The target was an N-acetyltransferase from an unclassified Marinobacterium, or possibly one domain of it.

Target sequence: MMYVDFEKTCFRQVISLFNETFTASEGETEGKVVADLVEQLLSLPVDEKVICFCAKEDESILAAVLFTQLTYSDDLVGWLLSPLAVTPSRQGEGIGQQLLRHAISKLSDRHESFLVTYGDPSFYSKVGFRAVEETRLPAPYKLSMPIGWLALPLSDSEIPTSQEVPSCVAPFRNPEIW

Starting minibinder sequence: MLTREEKQEIIEELYQEFKELVEKKGGLFAKFILAQMYREMRKSIDDPEEFEKNLSFARAKIEYLKQ

Modelled complex:
């Protein structure tokens, strides 16, 4: 297993991975919605607002995770971890956790400040994410399940506090997904 | 002590209850949380401590959505 940066040659394979993974768990409608979201994220202009890491075995992409910027102010920028997919036949093998540990290490090496995600606390706590209140660190929109709002500081700093609603990349600017 | 079959039945009941609540209140990300929760509970079925931890967490999520 190799953990690598996304390469444009894997564009279709990554989109297919997300379609298949979320179709298996949610059904075809949701699989297509997630695949369309990932296609939009990976098609954004090259300007360092989107990062994708992959888990690769031979020529197969078995897992992928995307990070996009959340901008609270000029001096407070974090990264939203979303989405994450692991191919259904390889789930339960720890690939998702290992991919996240790789991503966290790479983002820490870049001196990024903190990560956030909107996900299952029982899963993401295994790689160090902890609950954060919306009043301390706002989400882009009101959350339907605030218990899933999680943060991870990437330095010796604490999880930051902000009064500002952050800006996110355009594909996430839909209140109905939050 | 719960049997494996009883644990599977509990997982399916919670999944259906959560799915109904997410359909009424949740967005796309809430569906992702549901999918991951279901997967984590199924993976932990043979680990009693991890299963109980995941079960407790799932029930807490359901309670938030009911309020």
């Amino acid at each position: 297993m190799m953990y690598v940066d996304f390469e444009k040659t894997c564009f279709r394979q990554v989109i297919s991975l997300f379609n298949e993974t979320f179709t298996a768990s949610e059904g075809e409608t949701e699989g297509k919605v997630v695949a369309d979201l990932v296609e939009q994220l990976l098609s954004l202009p090259v300007d360092e607002k989107v990062i994708c890491f992959c888990a690769k075995e031979d020529e197969s992409i078995l897992a992928a995770v995307l990070f996009t910027q959340l901008t609270y102010s000029d001096d407070l920028v974090g990264w939203l971890l979303s989405p994450l997919a692991v191919t259904p036949s390889r789930q339960g093998e720890g690939i998702g956790q290992q991919l996240l540990r790789h991503a966290i290490s790479k983002l820490s090496d870049r001196h990024e400040s903190f990560l956030v995600t909107y996900g299952d606390p029982s899963f993401y706590s295994k790689v160090g994410f902890r609950a954060v209140e919306e009043t301390r660190l706002p989400a882009p929109y009101k959350l339907s399940m605030p218990i899933g709002w999680l943060a991870l500081p990437l330095s010796d700093s604490e999880i930051p506090t902000s009064q500002e609603v952050p800006s996110c990349v355009a594909p996430f600017r839909n209140p109905e997904i939050w | 002590m719960l049997t494996r079959e009883e644990k599977q039945e509990i997982i399916e009941e919670l999944y259906q209850e959560f799915k109904e609540l997410v359909e009424k209140k949740g967005g796309l990300f809430a569906k992702f949380i549901l999918a991951q929760m279901y997967r984590e509970m199924r993976k932990s079925i043979d680990d009693p401590e991890e299963f109980e931890k995941n079960l407790s967490f799932a029930r807490a999520k359901i309670e938030y959505l009911k309020q």

All structures and binding effects described here were computed, not measured.

The first step was L28E/K31R, in the binder's second helix. L28 had packed against target V33 and I177 and shared a backbone hydrogen bond with I177, while K31 formed a salt bridge with target E30. Binding was predicted to be much weaker than for the starting design, which remained the incumbent. The variant could not be placed reliably on the target. Arginine preserves the positive charge, so glutamate among hydrophobic neighbors was the likelier culprit, although neither mutation was tested alone.

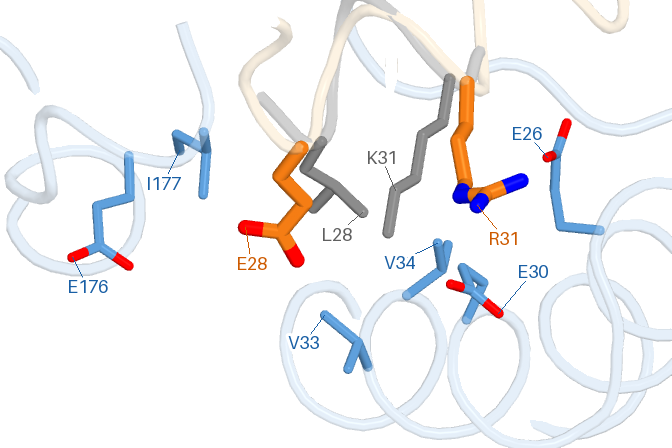
L28E/K31R is overlaid on the earlier pose near target E30, V33 and I177, with old side chains gray, new ones orange and target residues blue. Here and below, any dashes link polar atoms that lie close in one sampled model; the discussion ignores those that don't recur across predictions.

A35P replaced a second-helix alanine that only grazed target S25 and E26. With proline, the modelled complex was less stable, and the incumbent stayed. No dependable binding geometry emerged. Proline lacks the amide hydrogen needed within a helix and probably distorted this one.

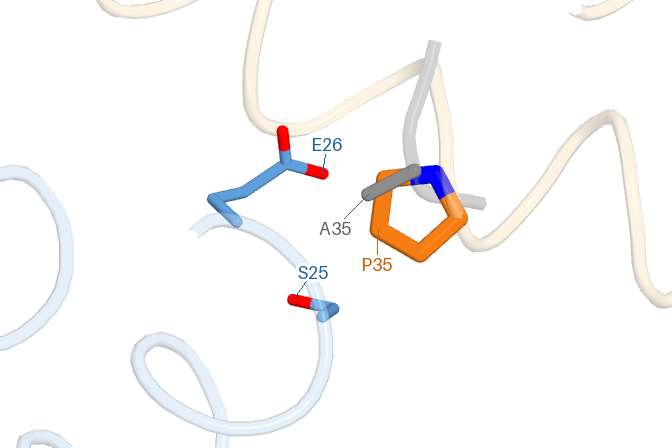
A35P is shown beside target S25 and E26.

K25G removed a first-helix side chain that just brushed target S144. It was expected to leave affinity essentially intact and was not kept. Glycine brushed S144 too, and other contacts shifted, including the loss of a hydrogen bond from binder Y15 to the backbone of target S25. Neither the lysine nor that bond appeared essential.

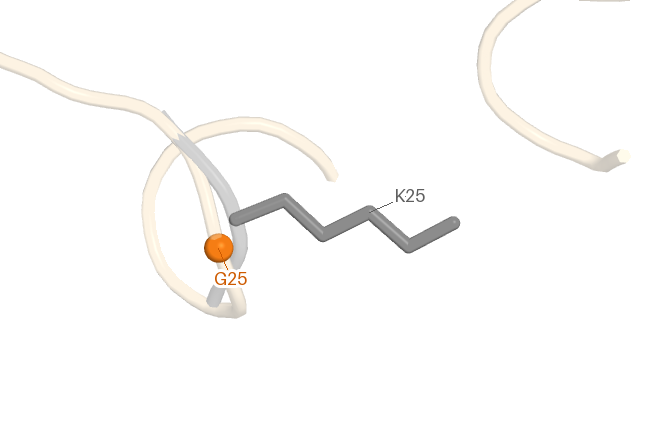
K25G is shown with no target residue near enough to draw.

F29G removed a second-helix ring that lay against target S82, Y118, F172, I177 and W178, from a residue whose backbone also bonded to I177. Binding was predicted to weaken, so F29 stayed. The variant's position on the target was uncertain. Glycine presumably left the largely aromatic pocket empty and may also have loosened the helix.

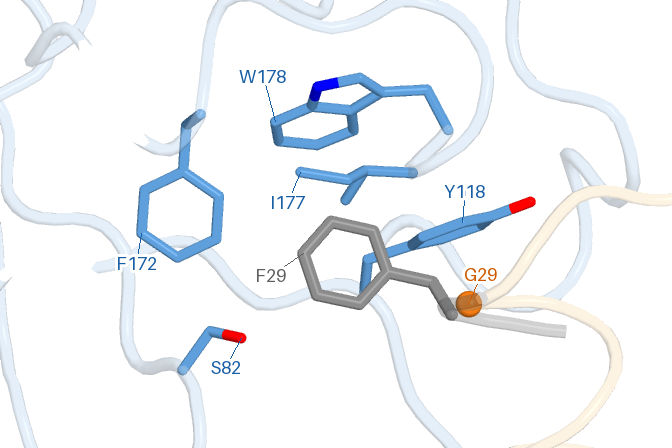
F29G is shown among target S82, Y118, F172, I177 and W178.

In G27Q/E40A, the binder's loop glycine had lightly touched target S144, E176, I177 and W178, while E40, in the second helix, packed against target F123 and formed a salt bridge with K126. The complex was predicted to be far less stable, and the pair was discarded. With no trustworthy pose, crowding at the loop and loss of the salt bridge were both plausible causes.

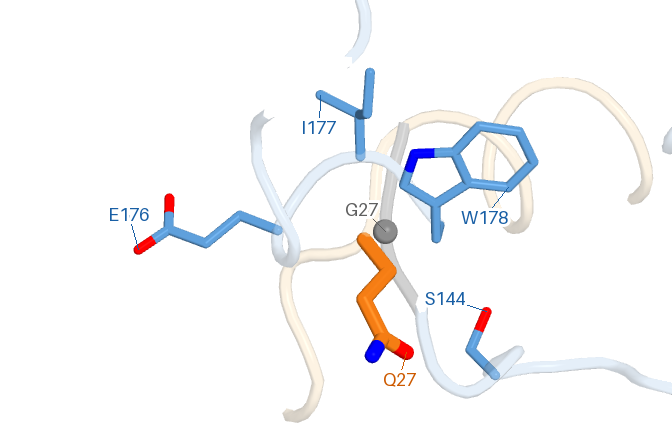
G27Q is shown near target S144, E176, I177 and W178.

E40K reversed the charge of that same partner of target K126. It was expected to lower affinity, and the incumbent stood. Again the binding arrangement was unresolved, but trading an attraction to K126 for a possible repulsion would explain the decline.

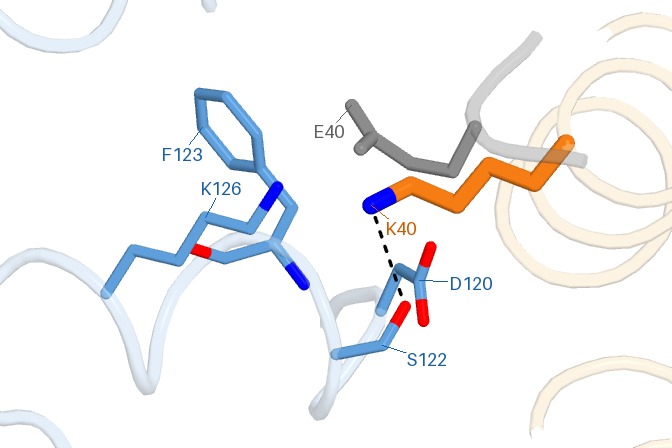
E40K is shown with target D120, S122, F123 and K126.

E50T altered the binder's other salt bridge to target K126, made from the third helix. Predicted binding was neither stronger nor weaker to any clear degree, and the mutation was set aside. Threonine made no lasting target contact, suggesting that this bridge contributed little.

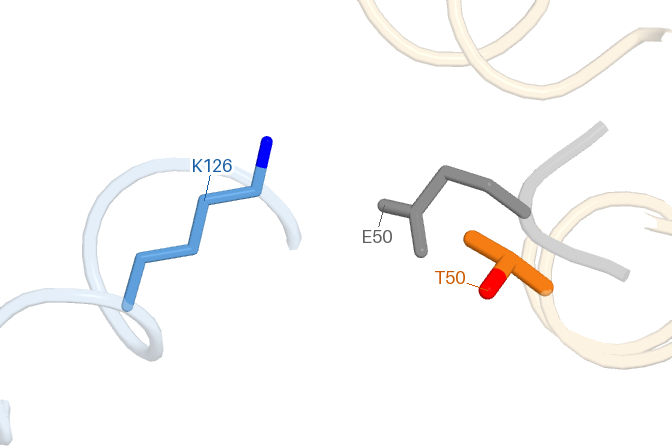
E50T is shown with target K126.

K61F changed a third-helix lysine that formed a salt bridge with target D120 and rested against M145. The modelled complex became far more stable, and this variant became the incumbent. Phenylalanine packed against target P121, M145, I147 and G148. Elsewhere, binder L28 moved from target V33 to L37, and binder N54 gained a hydrogen bond to target S122. Covering the nonpolar patch with a ring was apparently worth more than the lost charge pair.

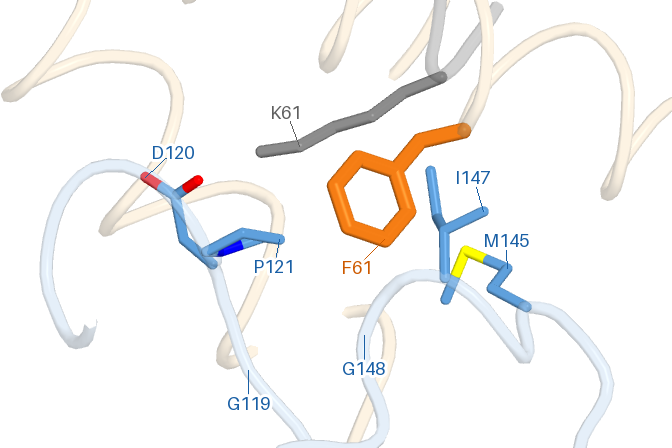
K61F is shown among target G119, D120, P121, M145, I147 and G148.

F57Y/Y64Q changed the third-helix residues on either side of F61. F57 had contacted target P121 and S122, and Y64 had lain against target M145, P146 and I147. The pair was expected to raise affinity and joined K61F in the incumbent. Y57 additionally reached I147, while Q64 retained the packing and hydrogen-bonded to the I147 backbone, although binder N54 lost its bond to S122. A closer fit around I147 probably helped, but the credit could not be divided between the mutations.

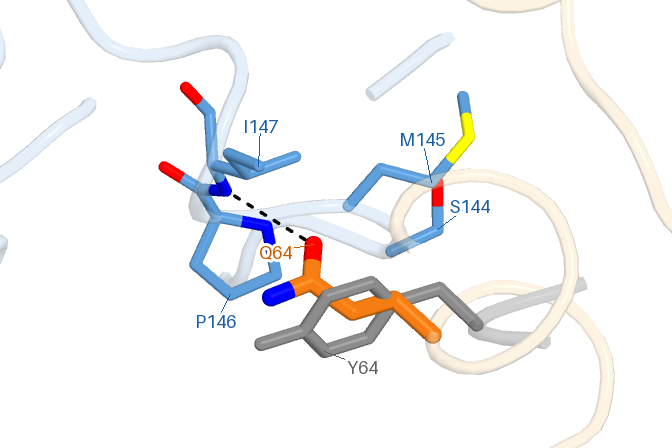
Y64Q is shown beside target S144, M145, P146 and I147.

K7R exchanged a first-helix lysine that had no persistent target contact. The predicted effect on binding was negligible, and the incumbent was unchanged. Arginine also stayed clear of the target. The bond from binder N54 to target S122 returned, evidently to little benefit.

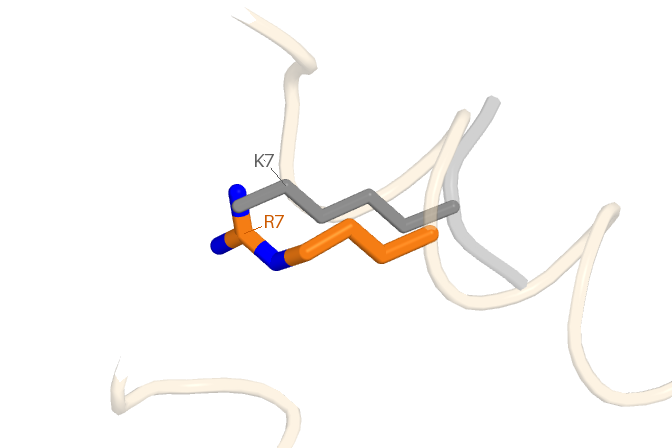
K7R is shown without any target residue in drawing range.

F32L shrank a second-helix side chain that packed against target F22, V34 and P83. The complex was computed to be about as stable as before, so F32 was retained. Leucine touched the same residues, suggesting that this site needed hydrophobic bulk but not necessarily a ring.

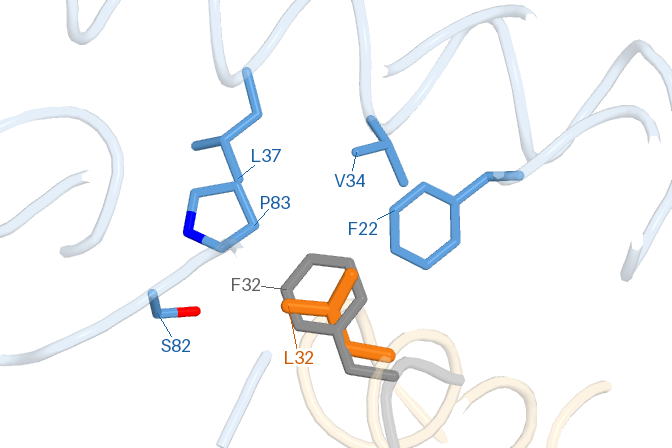
F32L is shown among target F22, V34, L37, S82 and P83.

E50S revisited the third-helix salt bridge to target K126. Affinity was expected to remain much the same, and the mutation was not adopted. Serine, like threonine, made no regular target contact, further evidence that this bridge was dispensable.

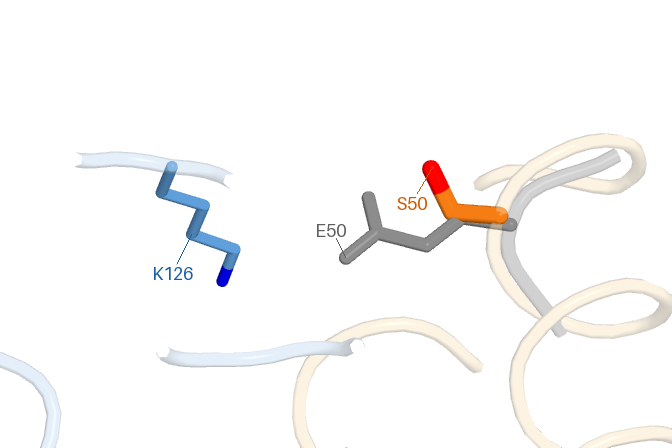
E50S is shown with target K126.

L28V shortened the second-helix residue that now lay against target L37 and I177 and bonded to the I177 backbone. Predicted binding hardly changed, and leucine stayed. Valine kept both packing partners, though binder residues 28 and 29 lost their backbone bonds to I177. Nonpolar contact seemed to matter more here than those bonds.

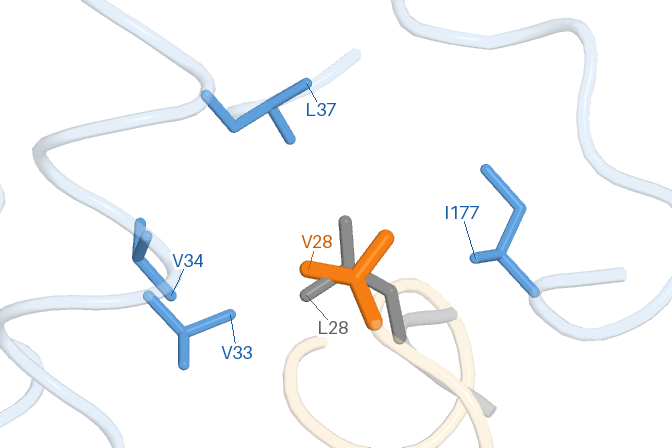
L28V is shown near target V33, V34, L37 and I177.

K43Y replaced a second-helix lysine that sat near the like charge of target K126. The modelled complex was about equally stable, and the incumbent remained. Tyrosine removed the like-charge pairing and packed against target Q91 and G92. These contacts did not explain the lack of improvement.

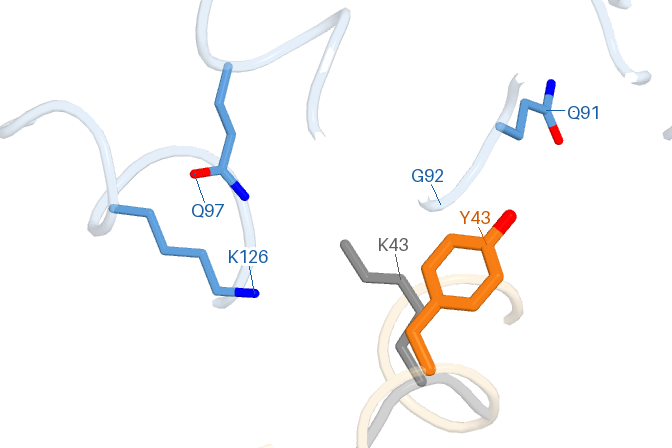
K43Y is shown with target Q91, G92, Q97 and K126.

F29T/E40K combined two second-helix mutations. F29 had nestled among target Y118, F172, I177 and W178, while E40 contacted target S122 and F123 and paired with K126. Together they were expected to lower affinity greatly, and neither was kept. T29 hydrogen-bonded to the I177 backbone but packed only against Y118. K40 found a salt bridge with target D120 and a hydrogen bond to S122, while binder F32, I33 and Q36 each lost packing. The new polar bonds apparently could not compensate, and earlier steps suggested that both mutations contributed.

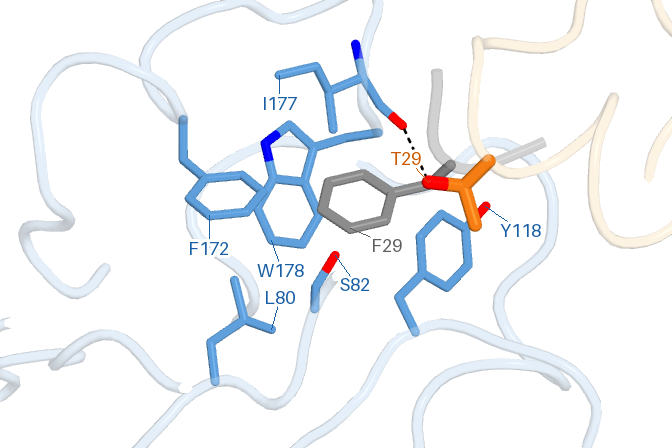
F29T is shown among target L80, S82, Y118, F172, I177 and W178.

F32L/K53Q again changed the ring facing target F22, V34 and P83, along with a third-helix lysine that lacked steady target contact. The computed effect was binding of similar strength, and the pair was not retained. L32 preserved the packing and Q53 remained uninvolved, consistent with the result for F32L alone.

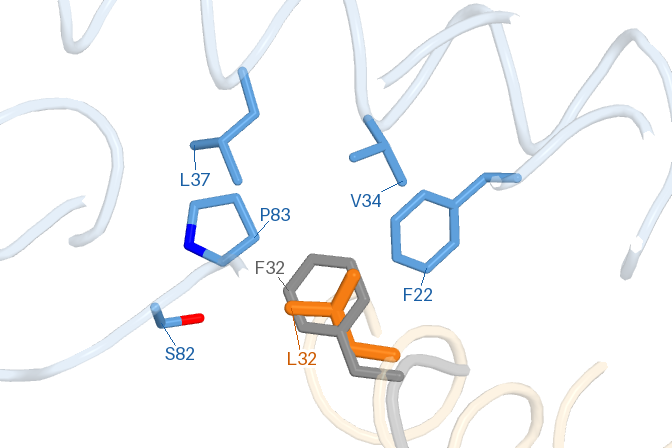
F32L is shown beside target F22, V34, L37, S82 and P83.

K31I replaced the second-helix lysine that packed against target E30 and formed a salt bridge with it. The complex was predicted to be roughly as stable as before, leaving the incumbent in place. Isoleucine touched target F22 and E30, while binder Y15 gained a hydrogen bond to target E26 and binder A35 met target F22. These additions may have offset the lost bridge, or the bridge may have mattered little.

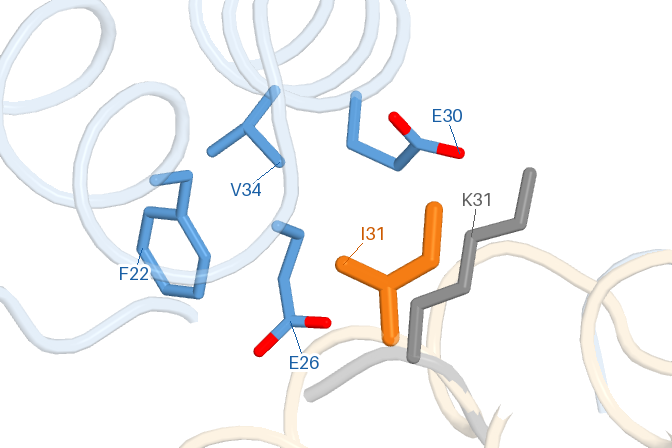
K31I is shown near target F22, E26, E30 and V34.

The best design overall carried F57Y/K61F/Y64Q. It had a confidently modelled interface and was predicted to bind far better than the starting design.

Final sequence: MLTREEKQEIIEELYQEFKELVEKKGGLFAKFILAQMYREMRKSIDDPEEFEKNLSYARAFIEQLKQ

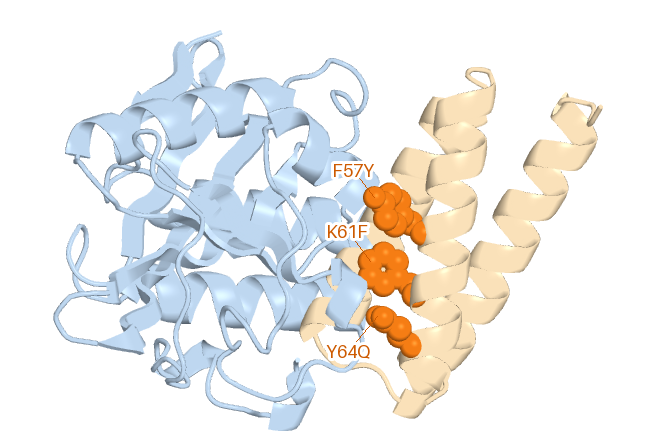
The final complex is shown with the target pale blue, the binder pale orange and side chains that differ from the start as orange spheres.

For this target, the predictions favored hydrophobic coverage from the binder's second and third helices. Binder position 29 needed a large side chain, here phenylalanine, among target Y118, F172, I177 and W178. Position 61 did much better with phenylalanine than with lysine against target P121, M145 and I147, and tyrosine at 57 with glutamine at 64 improved on that as a pair. Binder positions 28 and 32 suited nonpolar residues, with leucine or valine at the former and phenylalanine or leucine at the latter.

Among charged binder residues, the predictions favored keeping glutamate at 40 opposite target K126, whereas the salt bridges from 31 and 50 were replaceable. They argued against a small residue at 29, lysine at 40 and proline at 35. Glutamate at 28 and glutamine at 27 also warranted caution, although each was tested only alongside another mutation.